Designing a minibinder against a Flavobacterium glycine zipper family protein

A phenylalanine projects from a helix rich in glycine and alanine, offering a broad aromatic ring amid small side chains. It belongs to the target, a glycine zipper family protein from Flavobacterium, whose site combines nonpolar helices with more polar strands and loops.

Target sequence: MKTIVSFLLLFASMTLMAQTRTLEVTNSKTGKAITFEQNQRVRIITESREKLVGTLTFQDNETIAIDGTPVKLDNVSSIKYFPKGGRTFKNIVMGTGLGLLVGSGIAAANNNGSAFTLFAVGTGTTLVGGFLGNKNKTYIKRKNTFKIIEQ

Starting binder, 81 residues: HLSVDEELELEAAREKEAEIEELLATYEAVMFLGAIFFRNMLRANAGDPEKQEEIRRMADEYFRLKREVFGAKLEEILADD

Predicted starting complex, target first:
Amino acid sequence: MKTIVSFLLLFASMTLMAQTRTLEVTNSKTGKAITFEQNQRVRIITESREKLVGTLTFQDNETIAIDGTPVKLDNVSSIKYFPKGGRTFKNIVMGTGLGLLVGSGIAAANNNGSAFTLFAVGTGTTLVGGFLGNKNKTYIKRKNTFKIIEQ
Amino acid sequence: HLSVDEELELEAAREKEAEIEELLATYEAVMFLGAIFFRNMLRANAGDPEKQEEIRRMADEYFRLKREVFGAKLEEILADD
């Protein structure tokens, strides 16, 4: 009984995972593609200039939904990744990295043995913070092909 | 009086410009604070020619690598239409 139920639950879970849809956005000039996954927070703009921000889900291979509001894919003029709080996290990482870099210069001036460590960590942390937010690019329909892919 | 497509293209162009400006600001901060760090390292070791040569070599490699990293990132942004 327990073993059979465990296999059925495992099988059902694998079946659910196999039915995942994604939105593939392909650059028409370069052919490079990115994907927007189910449950990602996005902003879209429709052909009627309506702005919708919310959680991306898929109703079928031609229709997405933003917080449950259905939108035909053909009516999507642009899409971007739109996370909550990402800007705050970026600012904390940048501030920490820059602080460590300033501290490294002070440590170097005082011939402190930690100077190089502060410099290396500060540089790395600042670069990580500076490169966060690369996913906030707006993908417009005129320059990209939007396609829903079923896995 | 702009079409939807023209408004979206203008917004995308402004977002790319802002990304480039932020990248350049990050680069300038890293390069400036790095220059101060290496200047202070050289001053702290003024009586040690062998260590000063090591510090200069590390500085040259640091600034070269950072130019390459930021250059590659800028090329990524410019290629991403």

All structures and effects described here are computed by a model, not measured. Every replacement is in the binder, and each mutant is compared with the best design so far, the current lead.

1. The first mutant changes leucine 2 to isoleucine and aspartate 80 to asparagine. Leu2 hydrogen-bonds through its backbone to target Arg49, while Asp80 forms a salt bridge with target Lys137. Predicted binding is essentially unchanged, and the starting design remains the lead. Ile2 keeps the backbone bond, which needs no particular side chain. Asn80 only grazes Lys137, suggesting that this salt bridge contributes little.

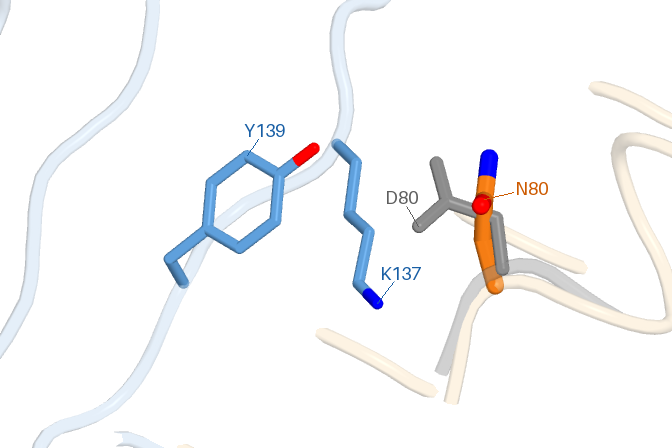
Aspartate 80 to asparagine near target Lys137 and Tyr139, with the old side chain gray, the new one orange and target residues blue. Each close-up shows one of several predicted models, with close polar atoms joined by dashes; the text follows the consensus of the predictions, so the two can differ.

2. Phenylalanine 37 to serine is paired with methionine 41 to phenylalanine. Phe37 lies against target Ser104, Ala108, Ala115, Phe116 and Phe119, and Met41 touches Ala108. The pair is predicted to diminish binding greatly. The model cannot place this mutant on the target with confidence, so its contacts are unknown. Removing a well-surrounded ring is a plausible cause, although added bulk at position 41 may contribute.

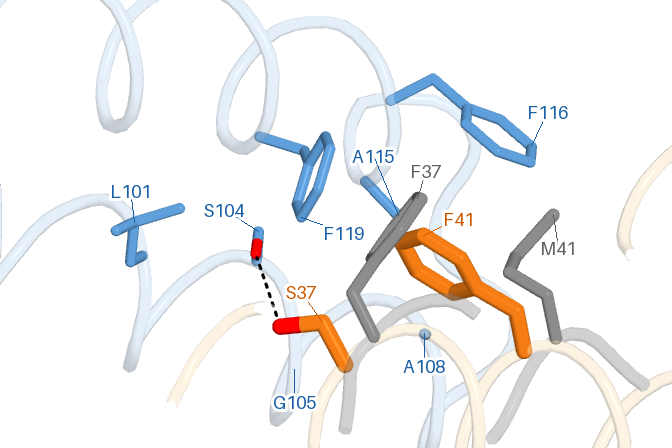
Phenylalanine 37 to serine and methionine 41 to phenylalanine, with target Ser104, Ala108, Phe116 and Phe119.

3. In the first helix, the replacements are valine 4 to leucine and glutamate 19 to asparagine. Val4 rests on target Arg49, and Glu19 brushes target Asn134. Together they are predicted to boost binding, and this mutant becomes the current lead. The longer Leu4 reaches target Glu47 as well as Arg49. Asn19 meets target Asn134 and Lys135, hydrogen-bonding to the latter's backbone. Either replacement could supply the gain.

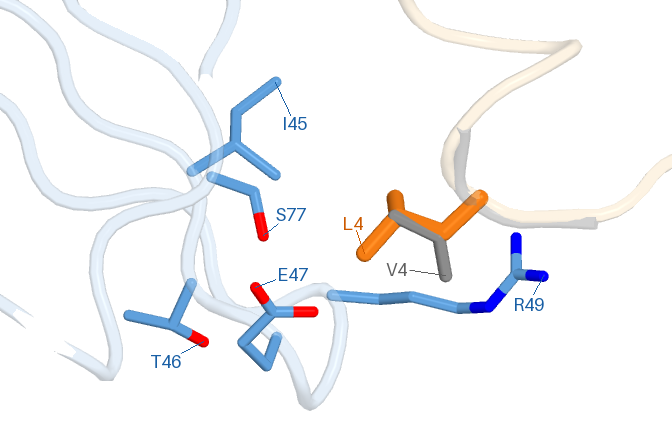
Valine 4 to leucine beside target Glu47 and Arg49.

4. Next come leucine 23 to arginine and glycine 34 to aspartate. Leu23 contacts target Phe131, while Gly34 barely reaches target Phe119. The model predicts diminished binding. Arg23 gives up the ring for hydrogen bonds to target Asn134 and the Gly130 backbone, Asp34 presses against Phe119, and binder Asn19 loses its hydrogen bond. The new bonds probably cannot repay the cost of bringing charges onto a nonpolar surface.

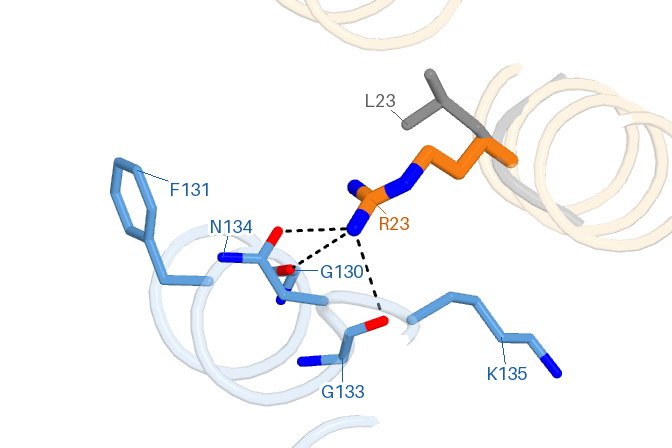
Leucine 23 to arginine near target Gly130, Phe131 and Asn134.

5. This mutant changes serine 3 to tyrosine and leucine 4 to isoleucine. Ser3 skims target Arg49, and Leu4 lies on target Glu47 and Arg49. The combination is predicted to diminish binding. Both new residues keep the same partners, so the contacts do not explain the decline. Isoleucine, branched close to the backbone, may suit the start of the helix less well than leucine.

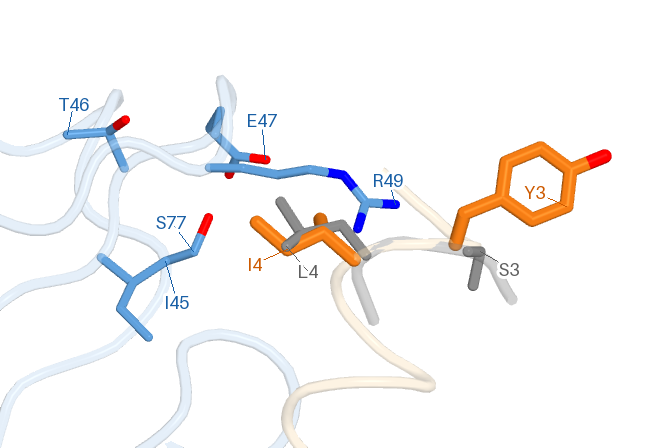
Leucine 4 to isoleucine and serine 3 to tyrosine near target Glu47 and Arg49.

6. Leucine 2 to phenylalanine accompanies alanine 44 to serine. Leu2 makes its backbone bond to target Arg49, and Ala44 touches target Asn111. No appreciable change in binding is predicted, and the lead stands. Phe2 preserves the bond, while Ser44 keeps Asn111 and adds hydrogen bonds to the backbone of target Ala108 and Ala109. At this edge of the site, such bonds may merely replace bonds to water.

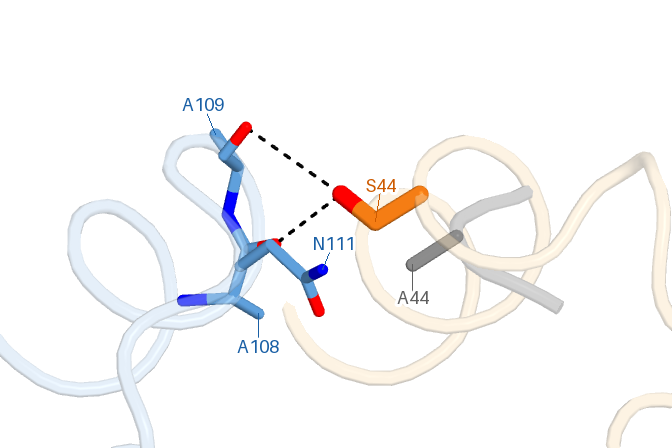
Alanine 44 to serine beside target Ala108, Ala109 and Asn111.

7. Here the replacements are alanine 12 to asparagine and valine 30 to tyrosine. Ala12 lightly touches target Thr138, and Val30 sits against target Thr126. This mutant is predicted to diminish binding sharply. Asn12 bonds to the Thr138 backbone, and Tyr30 bonds to Thr126 and reaches target Leu101. However, binder Glu15 and Asn19 each lose a hydrogen bond. The larger side chains may displace their neighbors, with the bulky tyrosine wedging the helices apart.

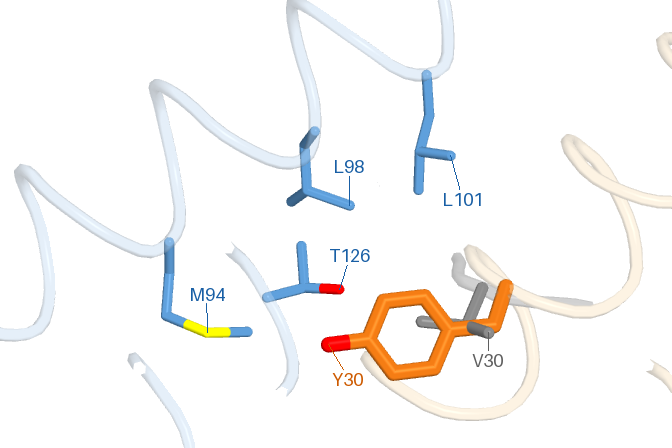
Valine 30 to tyrosine near target Leu101 and Thr126.

8. Leucine 4 to alanine is combined with leucine 33 to aspartate. Leu4 covers target Glu47 and Arg49, while Leu33 nestles against target Leu101 and Val102. Predicted binding falls steeply. Ala4 retains only Arg49, Asp33 retains only Leu101, and binder Leu8 loses target Ser78 and Ile140. A carboxylate against a hydrophobic helix is probably costly, but the shortened side chain at position 4 may share responsibility.

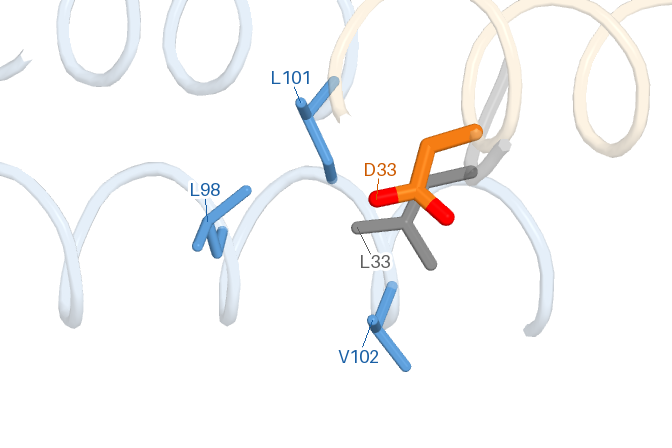
Leucine 33 to aspartate beside target Leu98, Leu101 and Val102.

9. The next mutant changes glutamate 11 to glutamine and lysine 73 to proline. Glu11 forms a salt bridge with target Arg43, and Lys73 leans on target Phe131. These replacements are predicted to diminish binding. Gln11 only brushes Arg43 and target Ile45. Pro73 still meets Phe131, but binder Leu23 no longer does. Proline lacks the amide hydrogen needed within a helix, so it may distort the binder around this ring.

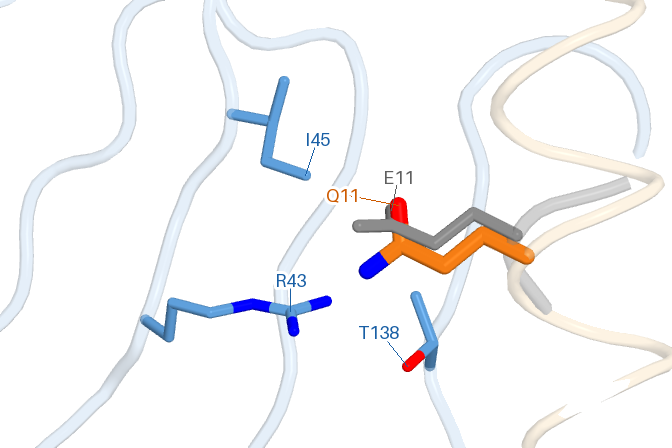
Glutamate 11 to glutamine near target Arg43, Ile45 and Thr138.

10. Asparagine 19 to isoleucine is tested with phenylalanine 38 to leucine. Asn19 contacts target Asn134 and bonds to the Lys135 backbone, while Phe38 rests against target Phe119. Diminished binding is predicted. Ile19 cannot make the side-chain hydrogen bond and barely reaches the loop. Leu38 has no persistent partner, and binder Phe70 loses target Phe131. Reduced aromatic packing is a reasonable explanation, though the two replacements cannot be separated.

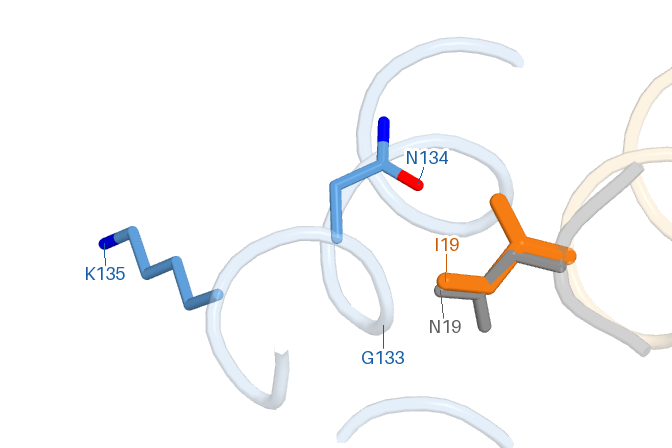
Asparagine 19 to isoleucine beside target Gly133, Asn134 and Lys135.

11. This mutant changes glutamate 11 to leucine and threonine 26 to leucine. Glu11 pairs with target Arg43, while Thr26 makes only glancing contact with target Met94, Thr126 and Gly130. The pair is predicted to boost binding and is carried forward in the current lead, alongside Leu4 and Asn19. Leu26 settles against target Met94, Gly130 and Phe131, apparently filling nonpolar space beside the glycine. Leu11 makes little contact, and binder Asn19 releases its loop partners, so those interactions seem dispensable.

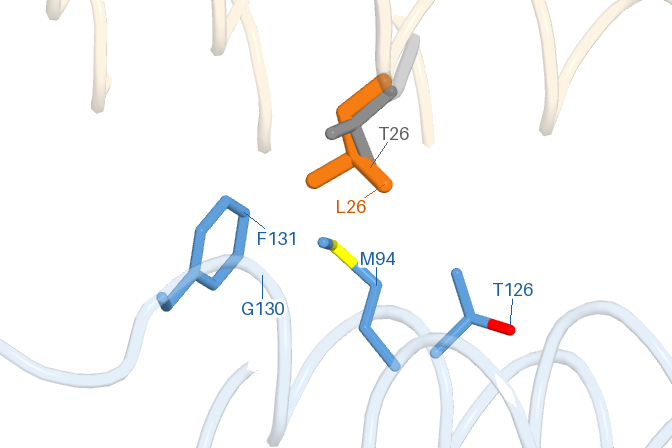
Threonine 26 to leucine among target Met94, Thr126, Gly130 and Phe131.

12. Phenylalanine 37 to isoleucine comes with lysine 66 to tyrosine. Phe37 occupies the hollow between target Ser104, Ala108, Ala115, Phe116 and Phe119, and Lys66 touches target Leu127. The model predicts greatly diminished binding. Ile37 contacts only target Leu101 and Phe119. Tyr66 adds a bond to the target Thr123 backbone, but binder Leu26 loses Phe131 and binder Phe70 loses Leu127. Isoleucine probably underfills the hollow, while tyrosine may crowd its neighbors.

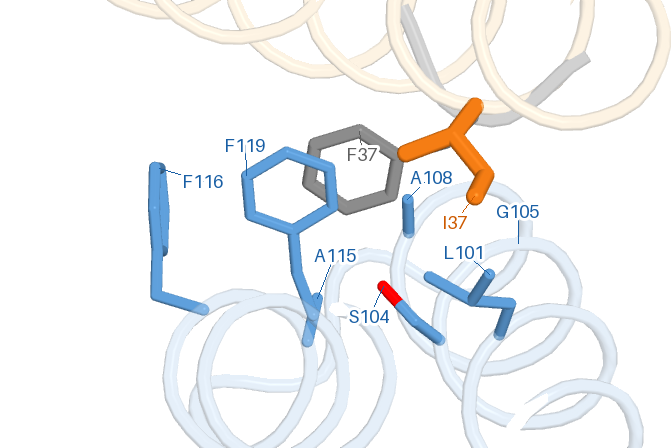
Phenylalanine 37 to isoleucine near target Leu101, Ser104, Ala108 and Phe119.

13. The replacements are now phenylalanine 37 to glutamine and lysine 73 to threonine. Phe37 fills its hollow beside target Phe119, and Lys73 lies on target Phe131. A large loss of binding is predicted. Gln37 bonds to target Ser104 and touches Phe119, but abandons the rest of the hollow. Binder Asn40 loses target Gly105, Ala108 and Ala109, and Thr73 barely reaches Phe131. A hydrogen bond appears to be a poor substitute for the ring's broad surface.

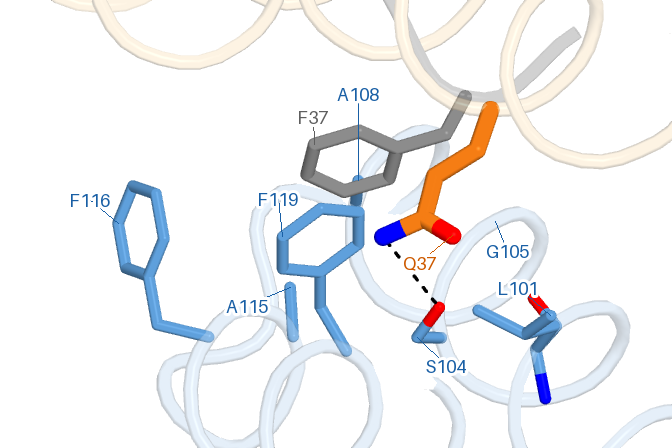
Phenylalanine 37 to glutamine near target Ser104, Ala108 and Phe119.

14. This mutant changes leucine 11 to glutamate and glycine 71 to alanine. Leu11 grazes target Arg43, Ile45 and Thr138, while Gly71 has no consistent partner. Predicted binding stays about level, and the lead is retained. Glu11 restores the Arg43 salt bridge, and Ala71 remains out of contact. Since reversing position 11 matters so little, Leu26 probably supplies most of the gain in mutant 11.

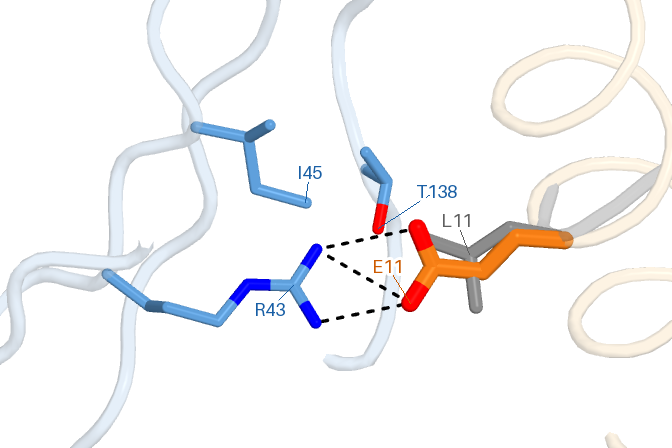
Leucine 11 to glutamate near target Arg43, Ile45 and Thr138.

15. Phenylalanine 37 to methionine is paired with aspartate 80 to asparagine. Phe37 spans the hollow from target Ser104 to Phe116, and Asp80 pairs with target Lys137. The mutant is predicted to diminish binding. Met37 touches target Ser104, Gly105, Ala108 and Phe119 but misses Ala115 and Phe116, while Asn80 touches Lys137 without a salt bridge. Asn80 is tolerated in mutant 1, which points to methionine as the cause. Its flexible chain seems to replace the ring only partly.

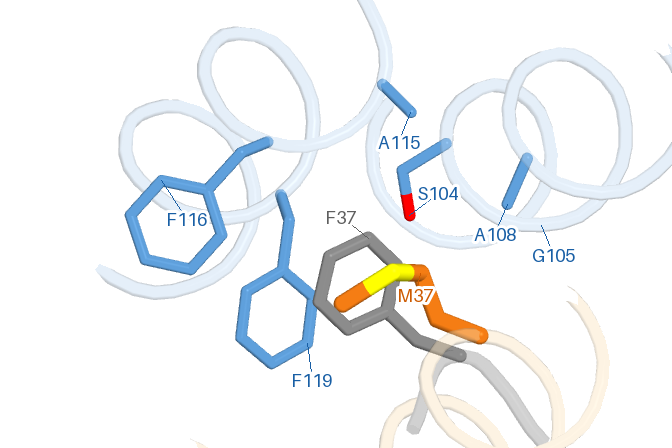
Phenylalanine 37 to methionine among target Ser104, Gly105, Ala108 and Phe119.

16. Alanine 12 to glutamine accompanies methionine 41 to tyrosine. Ala12 just reaches target Thr138, and Met41 rests on target Ala108. The pair is predicted to leave binding much as it is, so the lead stays. Gln12 bonds to target Lys143 and the Thr138 backbone and touches Ile140, which binder Glu9 releases. Tyr41 only skims Ala108 and Phe116. Tolerance of a ring here further implicates Ser37 in mutant 2.

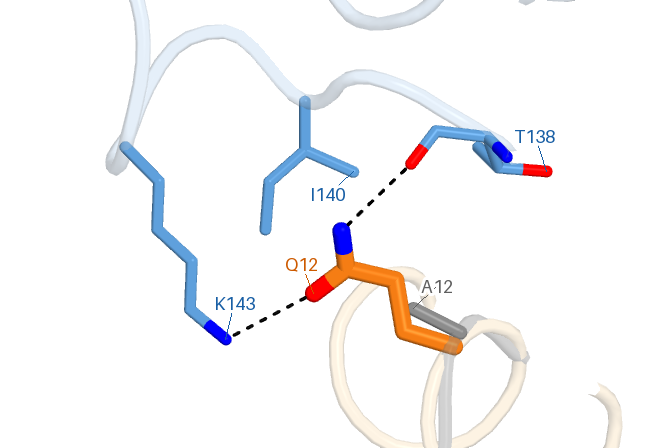
Alanine 12 to glutamine near target Thr138, Ile140 and Lys143.

17. Leucine 33 to isoleucine is combined with tyrosine 62 to phenylalanine. Leu33 contacts target Leu101 and Val102, while Tyr62 contacts target Phe119 and Thr123. These replacements are predicted to diminish binding severely. Ile33 loses Val102, Phe62 loses Thr123, and binder Glu22 loses its salt bridge with target Arg87. Both replacements are chemically conservative, suggesting that exact shape matters at one or both positions.

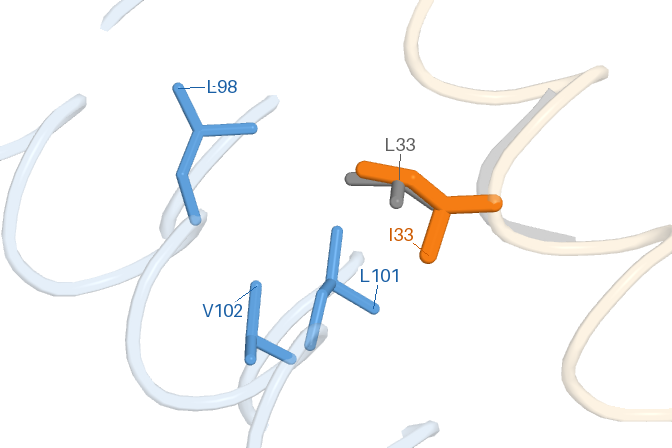
Leucine 33 to isoleucine beside target Leu98, Leu101 and Val102.

The best design overall is mutant 11, which is confidently placed on the target and predicted to bind better than the start. It carries valine 4 to leucine, glutamate 11 to leucine, glutamate 19 to asparagine and threonine 26 to leucine.

Final sequence: HLSLDEELELLAAREKEANIEELLALYEAVMFLGAIFFRNMLRANAGDPEKQEEIRRMADEYFRLKREVFGAKLEEILADD

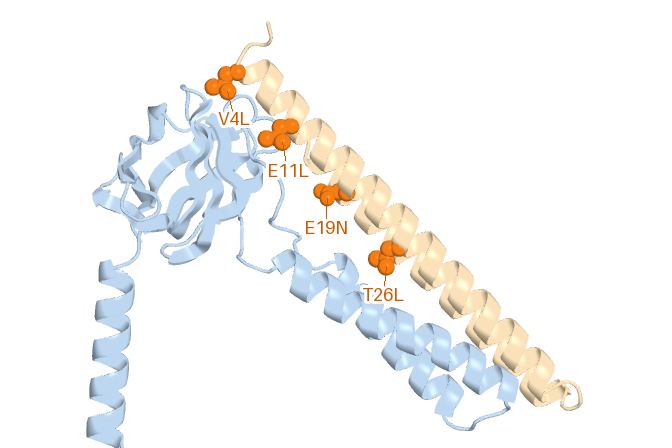
The final complex, with the target pale blue, the binder pale orange and side chains that differ from the start shown as orange spheres.

The predictions favor a closely fitted nonpolar core against the target's helices. Binder position 37 is best served by phenylalanine, with serine, isoleucine, glutamine and methionine all appearing in mutants predicted to bind less well. Leucine suits position 26, beside target Met94, Gly130 and Phe131, and position 33, against target Leu101 and Val102. Paired replacements also support keeping binder Phe38 and Tyr62 against target Phe119, and Leu4 near target Arg49.

The polar margins appear more forgiving. Salt bridges from binder positions 11 and 80 seem optional, and extra hydrogen bonds from positions 12 and 44 bring no predicted gain. Although the paired replacements leave individual causes uncertain, the predictions argue against charges at binder positions 23, 33 and 34, bulky rings at 30 and 66, and proline at 73. They favor filling the space beside the target's small residues with nonpolar side chains of matching shape.